Researcher: How does a nanobody grip a face where greasy side chains lie among charged and polar ones, covering the former without stranding the latter? The target is a DUF5348 domain-containing protein from Methanosarcina.

Target sequence: MKRKFQSGNDYLVLYDCGTAFLRYGNSSPVKCDYYECGDFITIRLGGDTMQMRIEEGGISSFTGDRWEEIYPFDIAA

Starting nanobody: QVQLVESGGGLVQAGGSLRLSCAASGSTDGILAMGWYRQAPGKQRELVATILFIGSIAYADSVKGRFTISRDNAKNTVYLQMNSLKPEDTAVYYCRHSVAEGLEAVEYWGQGTQVTVSS

Here is the predicted structure of the unmutated complex.
Amino acid sequence: MKRKFQSGNDYLVLYDCGTAFLRYGNSSPVKCDYYECGDFITIRLGGDTMQMRIEEGGISSFTGDRWEEIYPFDIAA
Amino acid sequence: QVQLVESGGGLVQAGGSLRLSCAASGSTDGILAMGWYRQAPGKQRELVATILFIGSIAYADSVKGRFTISRDNAKNTVYLQMNSLKPEDTAVYYCRHSVAEGLEAVEYWGQGTQVTVSS
């Protein structure tokens, strides 16, 4: 598991192999493909394509929807 | 299961405007994309405009600057404002949603609404 981004109950998980899982709303996760180029992630969702900006601590759309990066091993002991 | 209901089509003179609406009902959790396609007689269905749940928008080149897609997330409704209409915009306009179901994005389509632009 490479990286996880979360906004409330919604999440995006990116694996090193180019596979991602997206959960939005109350549905189960959707398997999708992604790639990174510079400060952007491009995600393909069943024929639709979205791009999000990689930022410090998270990712965002150009319209300001922000998803915070979650670090599973960053939990204070 | 999502049901899509379009409205707002009709007959309009060239240079006129129409606003299409598409309301989604049923199991509306997990809508990933909302948009509009159109099909003229004897032609393939083509993308007009799409908006993703994160707000990214795409338009066909032929409608850029004339058509505007928007959404009301509280109502699960997508709109298409069509200005400066031309006879070549005449088509059946279909609402499309992409919805997360299982591990896949599944497409749902409305029954279509006729837009006719007279010269």

Modeller: Every structure and outcome here is computed, not measured. Numbering runs sequentially along each chain, with no antibody scheme.

Researcher: Swaps are always in the binder. What about isoleucine in place of Leu32, histidine in place of Phe53 and leucine in place of Ala105?

Modeller: That mutant is predicted to bind worse than the start, our incumbent. Leu32 in CDR1 rests against target Tyr24, and Phe53 in CDR2 covers target Leu22, Tyr24, Met50 and Trp67. Histidine may be too polar there, but the mutant has no reliable placement to confirm it.

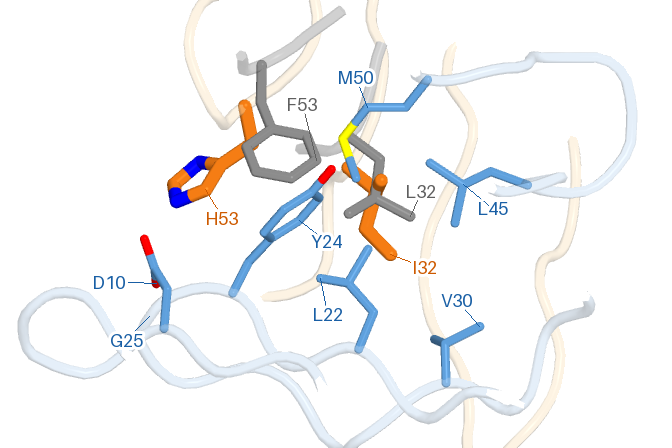
His53 and Ile32 near target Leu22, Tyr24 and Met50, with old side chains gray, new ones orange and target residues blue. The close-ups each come from a single predicted structure, whose polar contacts are dashed; the text counts only contacts that most of the models share.

Researcher: Phenylalanine in place of Ala33, glutamate in place of Leu52 and isoleucine in place of Ser98?

Modeller: It ranks far lower, with no dependable pose. Leu52 lies against target Asp48 and Met50, so glutamate could bring like charges together, though the swaps are not separated.

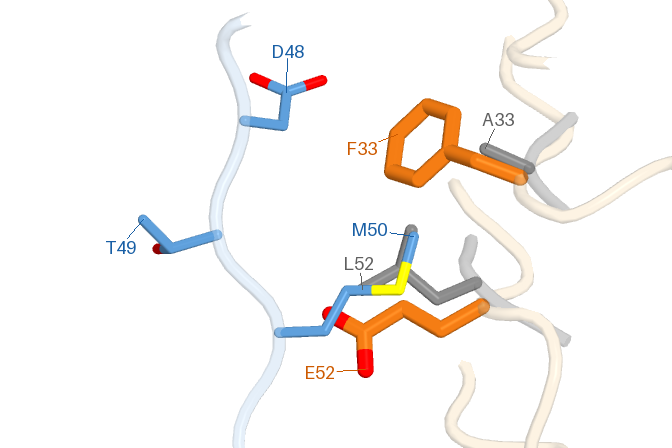
Glu52 and Phe33 with target Asp48, Thr49 and Met50.

Researcher: Glutamate in place of Asp29, phenylalanine in place of Leu32 and arginine in place of Leu103?

Modeller: The modelled interaction gets weaker. Asp29 has no lasting contact, while Leu103 in CDR3 bonds backbone to backbone with target Lys31. Arginine might repel that lysine, but the mutant's pose is uncertain.

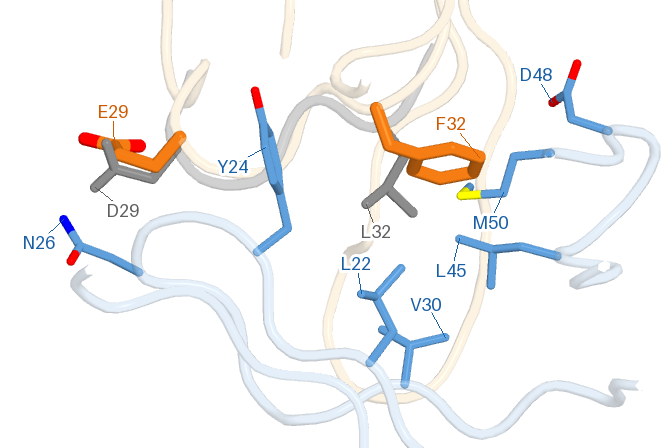
Phe32 and Glu29 with target Tyr24, Asn26 and Val30.

Researcher: Alanine in place of Leu52, proline in place of Phe53 and arginine in place of Ser56?

Modeller: This is predicted to destabilize the complex greatly. No trustworthy pose emerges; plausibly, shrinking residues 52 and 53 removes the cover over target Met50.

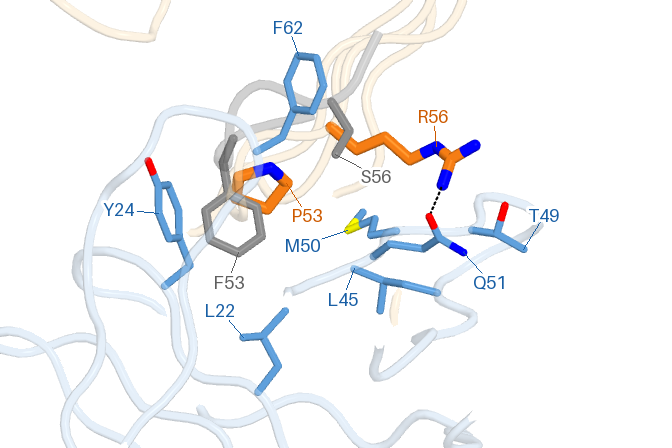
Pro53 and Arg56 with target Tyr24, Met50 and Gln51.

Researcher: Leucine in place of Asp29, tyrosine in place of Phe53 and glutamate in place of Leu103?

Modeller: It ranks lower. Tyrosine adds a hydroxyl that Phe53's greasy surroundings may not satisfy, but without a reliable pose the cause stays open.

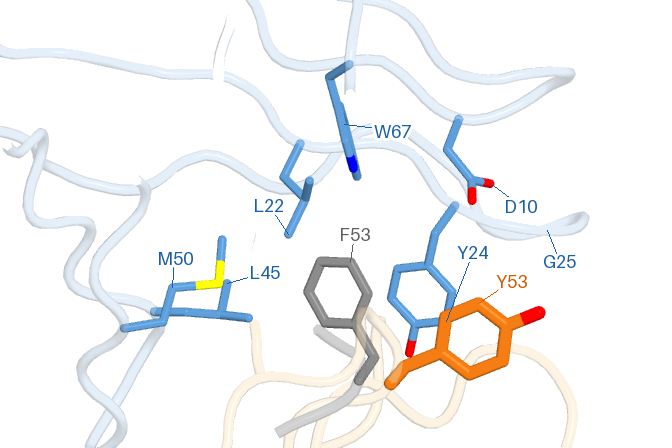
Tyr53 with target Leu22, Tyr24, Met50 and Trp67.

Researcher: Histidine in place of Ala100, alone?

Modeller: Predicted binding is worse. Ala100 grazes target Ser27, Ser28 and Val30. The mutant cannot be placed with confidence, so crowding by the ring is only an inference.

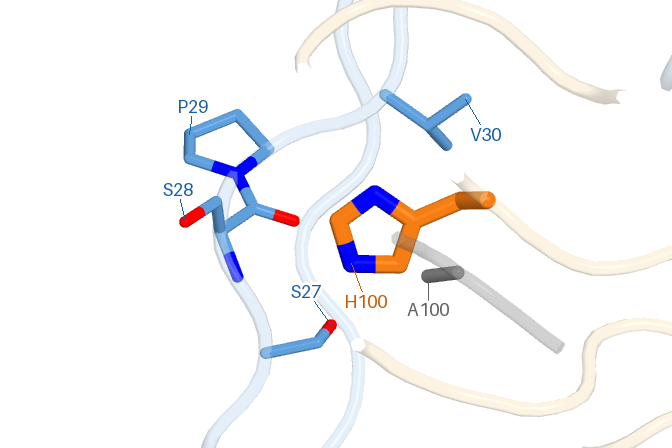
His100 with target Ser27, Ser28 and Val30.

Researcher: Threonine in place of Ile54?

Modeller: That is predicted to bind better and becomes the incumbent. This CDR2 residue keeps its contact with target Met50 and its backbone hydrogen bond to target Thr63, while trading target Met52 for Ser61. A smaller, more polar branched side chain may suit this edge of the greasy patch.

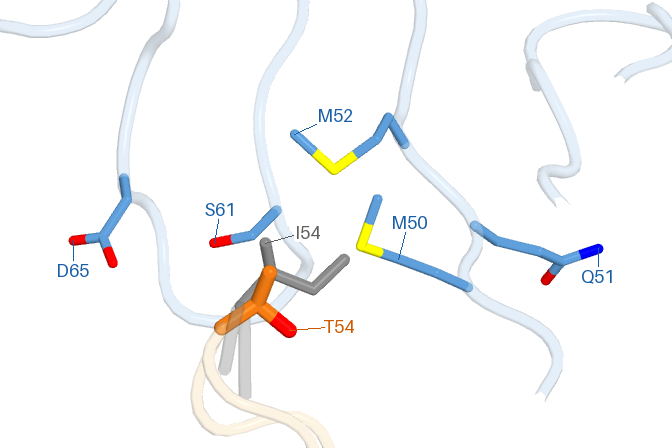
Thr54 with target Met50, Met52 and Ser61.

Researcher: Tryptophan in place of Thr50, lysine in place of Gly55 and arginine in place of Gly102?

Modeller: The modelled interaction gets much weaker, and the pose is unresolved. Thr50 skims target Asp48, Gly55 skims target Thr63, and Gly102's backbone bonds to target Ser28. Bulky replacements may not fit.

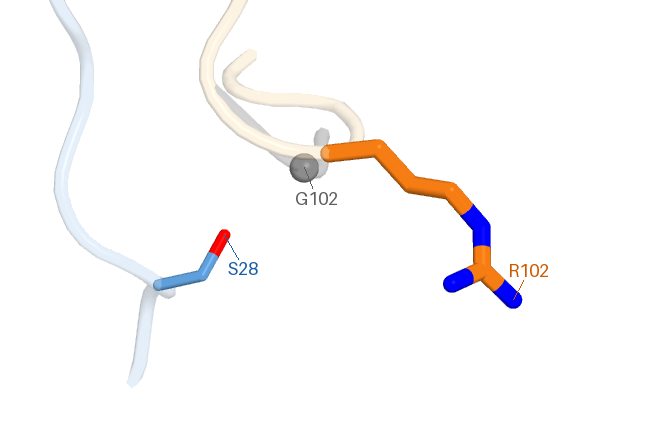
Arg102 with target Ser28.

Researcher: Phenylalanine in place of Leu52, phenylalanine in place of Ser56 and asparagine in place of Ala58?

Modeller: These CDR2 swaps are predicted to stabilize the complex, and all carry forward. Phe52 extends leucine's reach to target Leu45 and Thr49. Phe56 lies against target Met50, Gln51 and Phe62, where serine made only glancing contact. Asn58 and the unchanged Thr50 gain hydrogen bonds to target Asp48, although binder Arg96 loses its salt bridge there. Rings around a methionine and donors around a carboxylate make chemical sense, but the credit is shared.

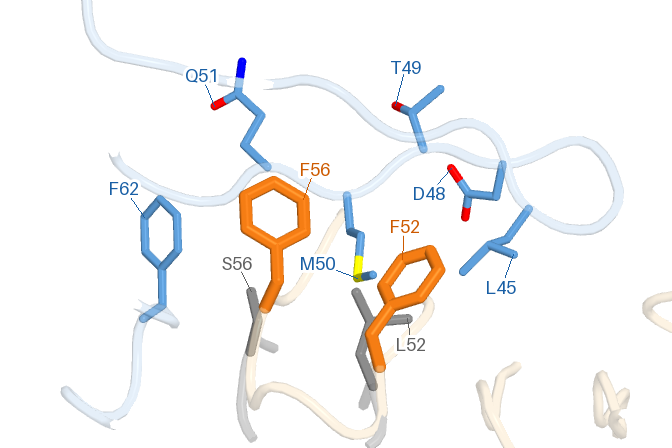
Phe52 and Phe56 with target Leu45, Met50 and Phe62.

Researcher: Glutamine in place of Phe53, asparagine in place of Thr54 and serine in place of Phe56?

Modeller: It ranks far below the incumbent and has no credible pose. All three original residues touch target Met50, so polar replacements probably strip away its nonpolar cover.

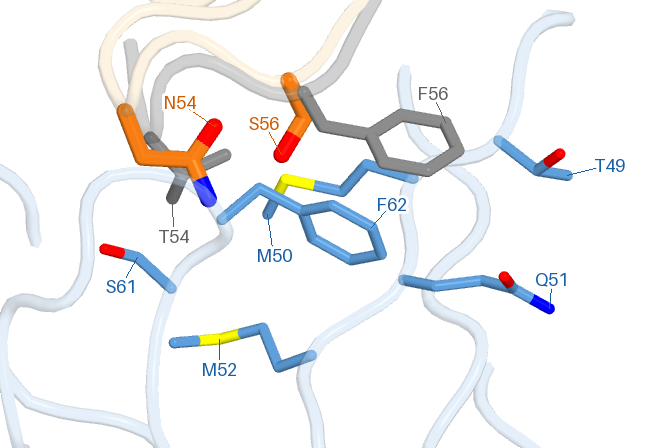
Asn54 and Ser56, overlaid on the earlier design's pose, with target Met50, Ser61 and Phe62.

Researcher: Proline in place of Ile31, tryptophan in place of Phe52 and glutamine in place of Phe56?

Modeller: It is predicted to bind worse. Residue 31 still only brushes target Tyr24. Trp52 and Gln56 retain most of the packing and add hydrogen bonds to the backbone of target Thr49 and Gln51, respectively. The contacts do not explain the drop.

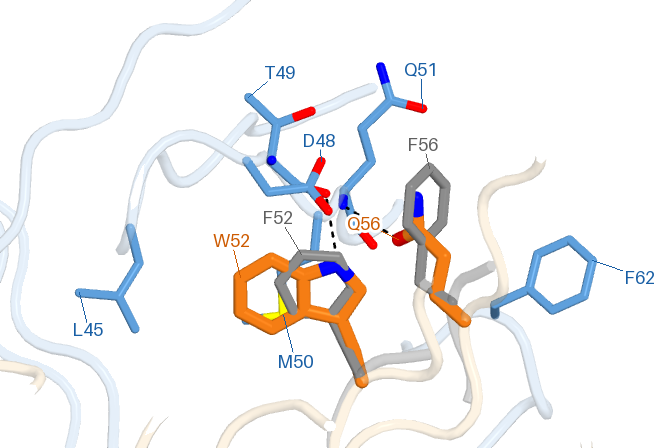
Trp52 and Gln56 with target Thr49, Met50 and Gln51.

Researcher: Tyrosine in place of Leu32, isoleucine in place of Ser98 and arginine in place of Glu104?

Modeller: The modelled interaction gets stronger, making this the incumbent. Where leucine met just target Tyr24, Tyr32 also nestles against target Leu22, Arg23, Val30 and Leu45. It hydrogen-bonds to target Ser27 and the backbone of target Leu22, Tyr24 and Ser28. A ring with a polar tip seems suited to that mixed lining, though no swap is isolated. In CDR3, Ile98 and Ala105 now meet target Leu45, while Arg104, like the glutamate, only grazes target Val30. Binder Arg96 regains its salt bridge.

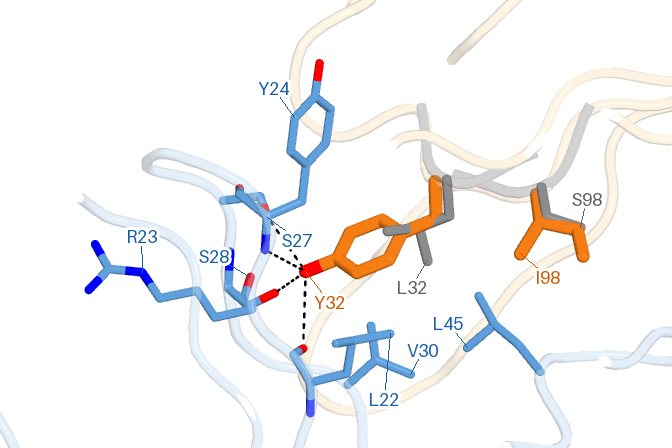
Tyr32 and Ile98 with target Leu22, Tyr24, Ser27 and Leu45.

Researcher: Phenylalanine in place of Tyr32, valine in place of Thr50 and isoleucine in place of Ala105?

Modeller: Predicted binding is far worse. Ile105 adds contact with target Val30, but Phe32 loses tyrosine's hydrogen bonds, Val50 cannot bond to target Asp48, and binder Leu103 loses its backbone link to target Lys31. The missing hydroxyls are likely contributors.

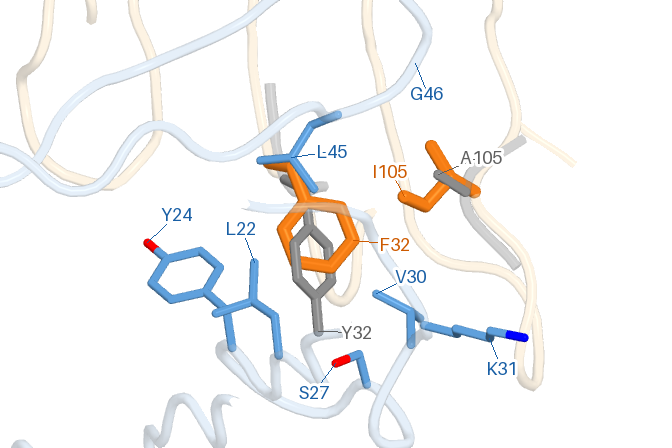
Phe32 and Ile105 with target Leu22, Tyr24, Val30 and Leu45.

Researcher: Aspartate in place of Gly30, serine in place of Tyr32 and tryptophan in place of Leu103?

Modeller: It ranks much lower. Asp30 gains hydrogen bonds to target Tyr24 and Ser27, and Trp103 reaches target Phe21. But Ser32 contacts only target Tyr24, suggesting that a hydroxyl without the ring leaves too much space unfilled.

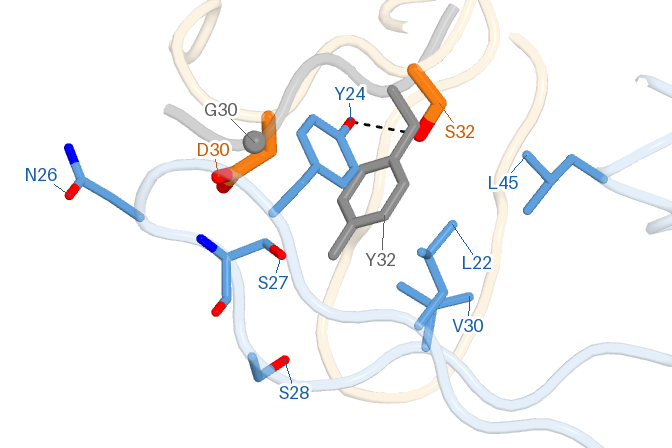
Ser32 and Asp30 with target Tyr24, Ser27 and Val30.

Researcher: Serine in place of Tyr32, isoleucine in place of Phe56 and glycine in place of Ala105?

Modeller: That is predicted to destabilize the complex severely. The pose is unreliable, but every swap shrinks a contacting side chain, presumably exposing target Leu45 and Met50.

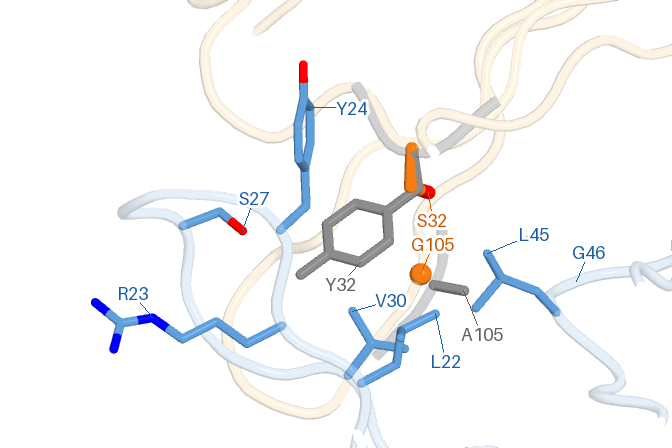
Ser32 and Gly105, overlaid on the earlier design's pose, with target Tyr24, Val30 and Leu45.

Researcher: Histidine in place of Phe52?

Modeller: The modelled interaction weakens. His52 hydrogen-bonds to target Asp48 but gives up target Leu45 and Thr49. Binder Thr50 loses its own bond to that aspartate, and binder Glu107 sits close to its like charge. The new bond apparently cannot repay those costs.

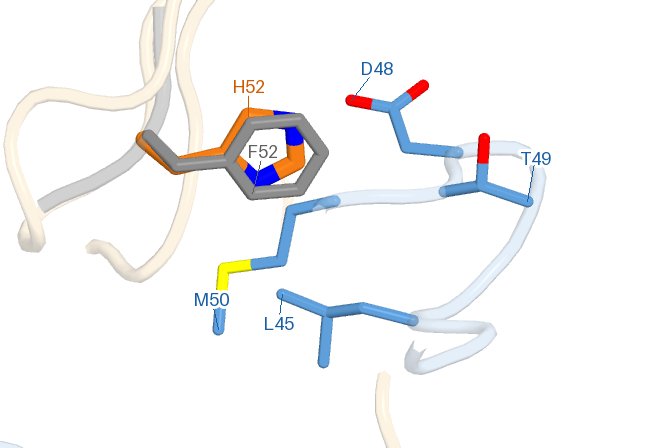
His52 with target Leu45, Asp48, Thr49 and Met50.

Researcher: Lysine in place of Thr50?

Modeller: It is predicted to bind far worse. Lysine replaces threonine's hydrogen bond to target Asp48 with a salt bridge, yet Phe52 loses target Leu45, and Thr54 loses target Met50 and Trp67. The long side chain may displace CDR2, costing more than the charge pair earns.

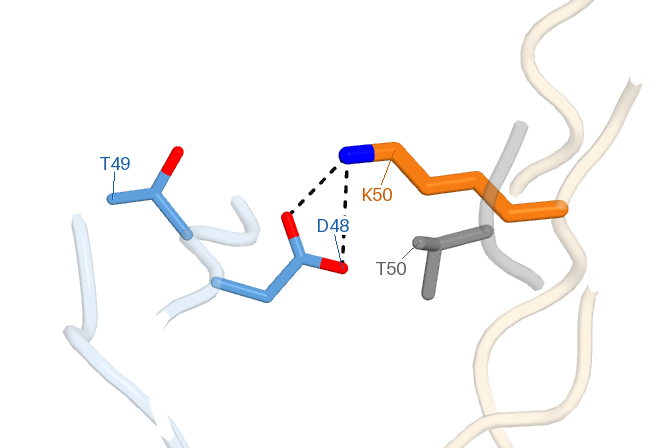
Lys50 with target Asp48 and Thr49.

Researcher: Which design comes out best overall?

Modeller: The incumbent carrying Tyr32, Phe52, Thr54, Phe56, Asn58, Ile98 and Arg104. It ranks far above the start, with a confidently predicted interface.

Final nanobody: QVQLVESGGGLVQAGGSLRLSCAASGSTDGIYAMGWYRQAPGKQRELVATIFFTGFINYADSVKGRFTISRDNAKNTVYLQMNSLKPEDTAVYYCRHIVAEGLRAVEYWGQGTQVTVSS

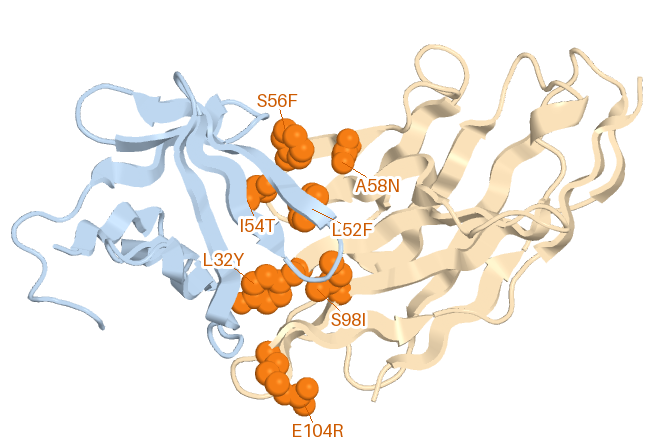
The final complex, with the target pale blue, the binder pale orange and side chains that differ from the start as orange spheres.

Researcher: What does this target want from a binder?

Modeller: The predictions favor tyrosine at binder position 32, supplying both bulk and hydrogen bonds beside target Leu22, Tyr24 and Ser27. They favor phenylalanines at 52 and 56 around target Met50 and at 53 against target Leu22, Tyr24 and Trp67, with a compact threonine at 54. Target Asp48 is served by binder Thr50, Asn58 and Arg96, and target Leu45 by binder Ile98 and Ala105, while binder Leu103 pairs its backbone with target Lys31.

The single swaps argue against lysine at 50 and histidine at 52 or 100. The combined swaps suggest, less firmly, keeping the rings and the hydroxyls at 32 and 50. Avoid gaining a hydrogen bond or salt bridge at the expense of the surrounding packing.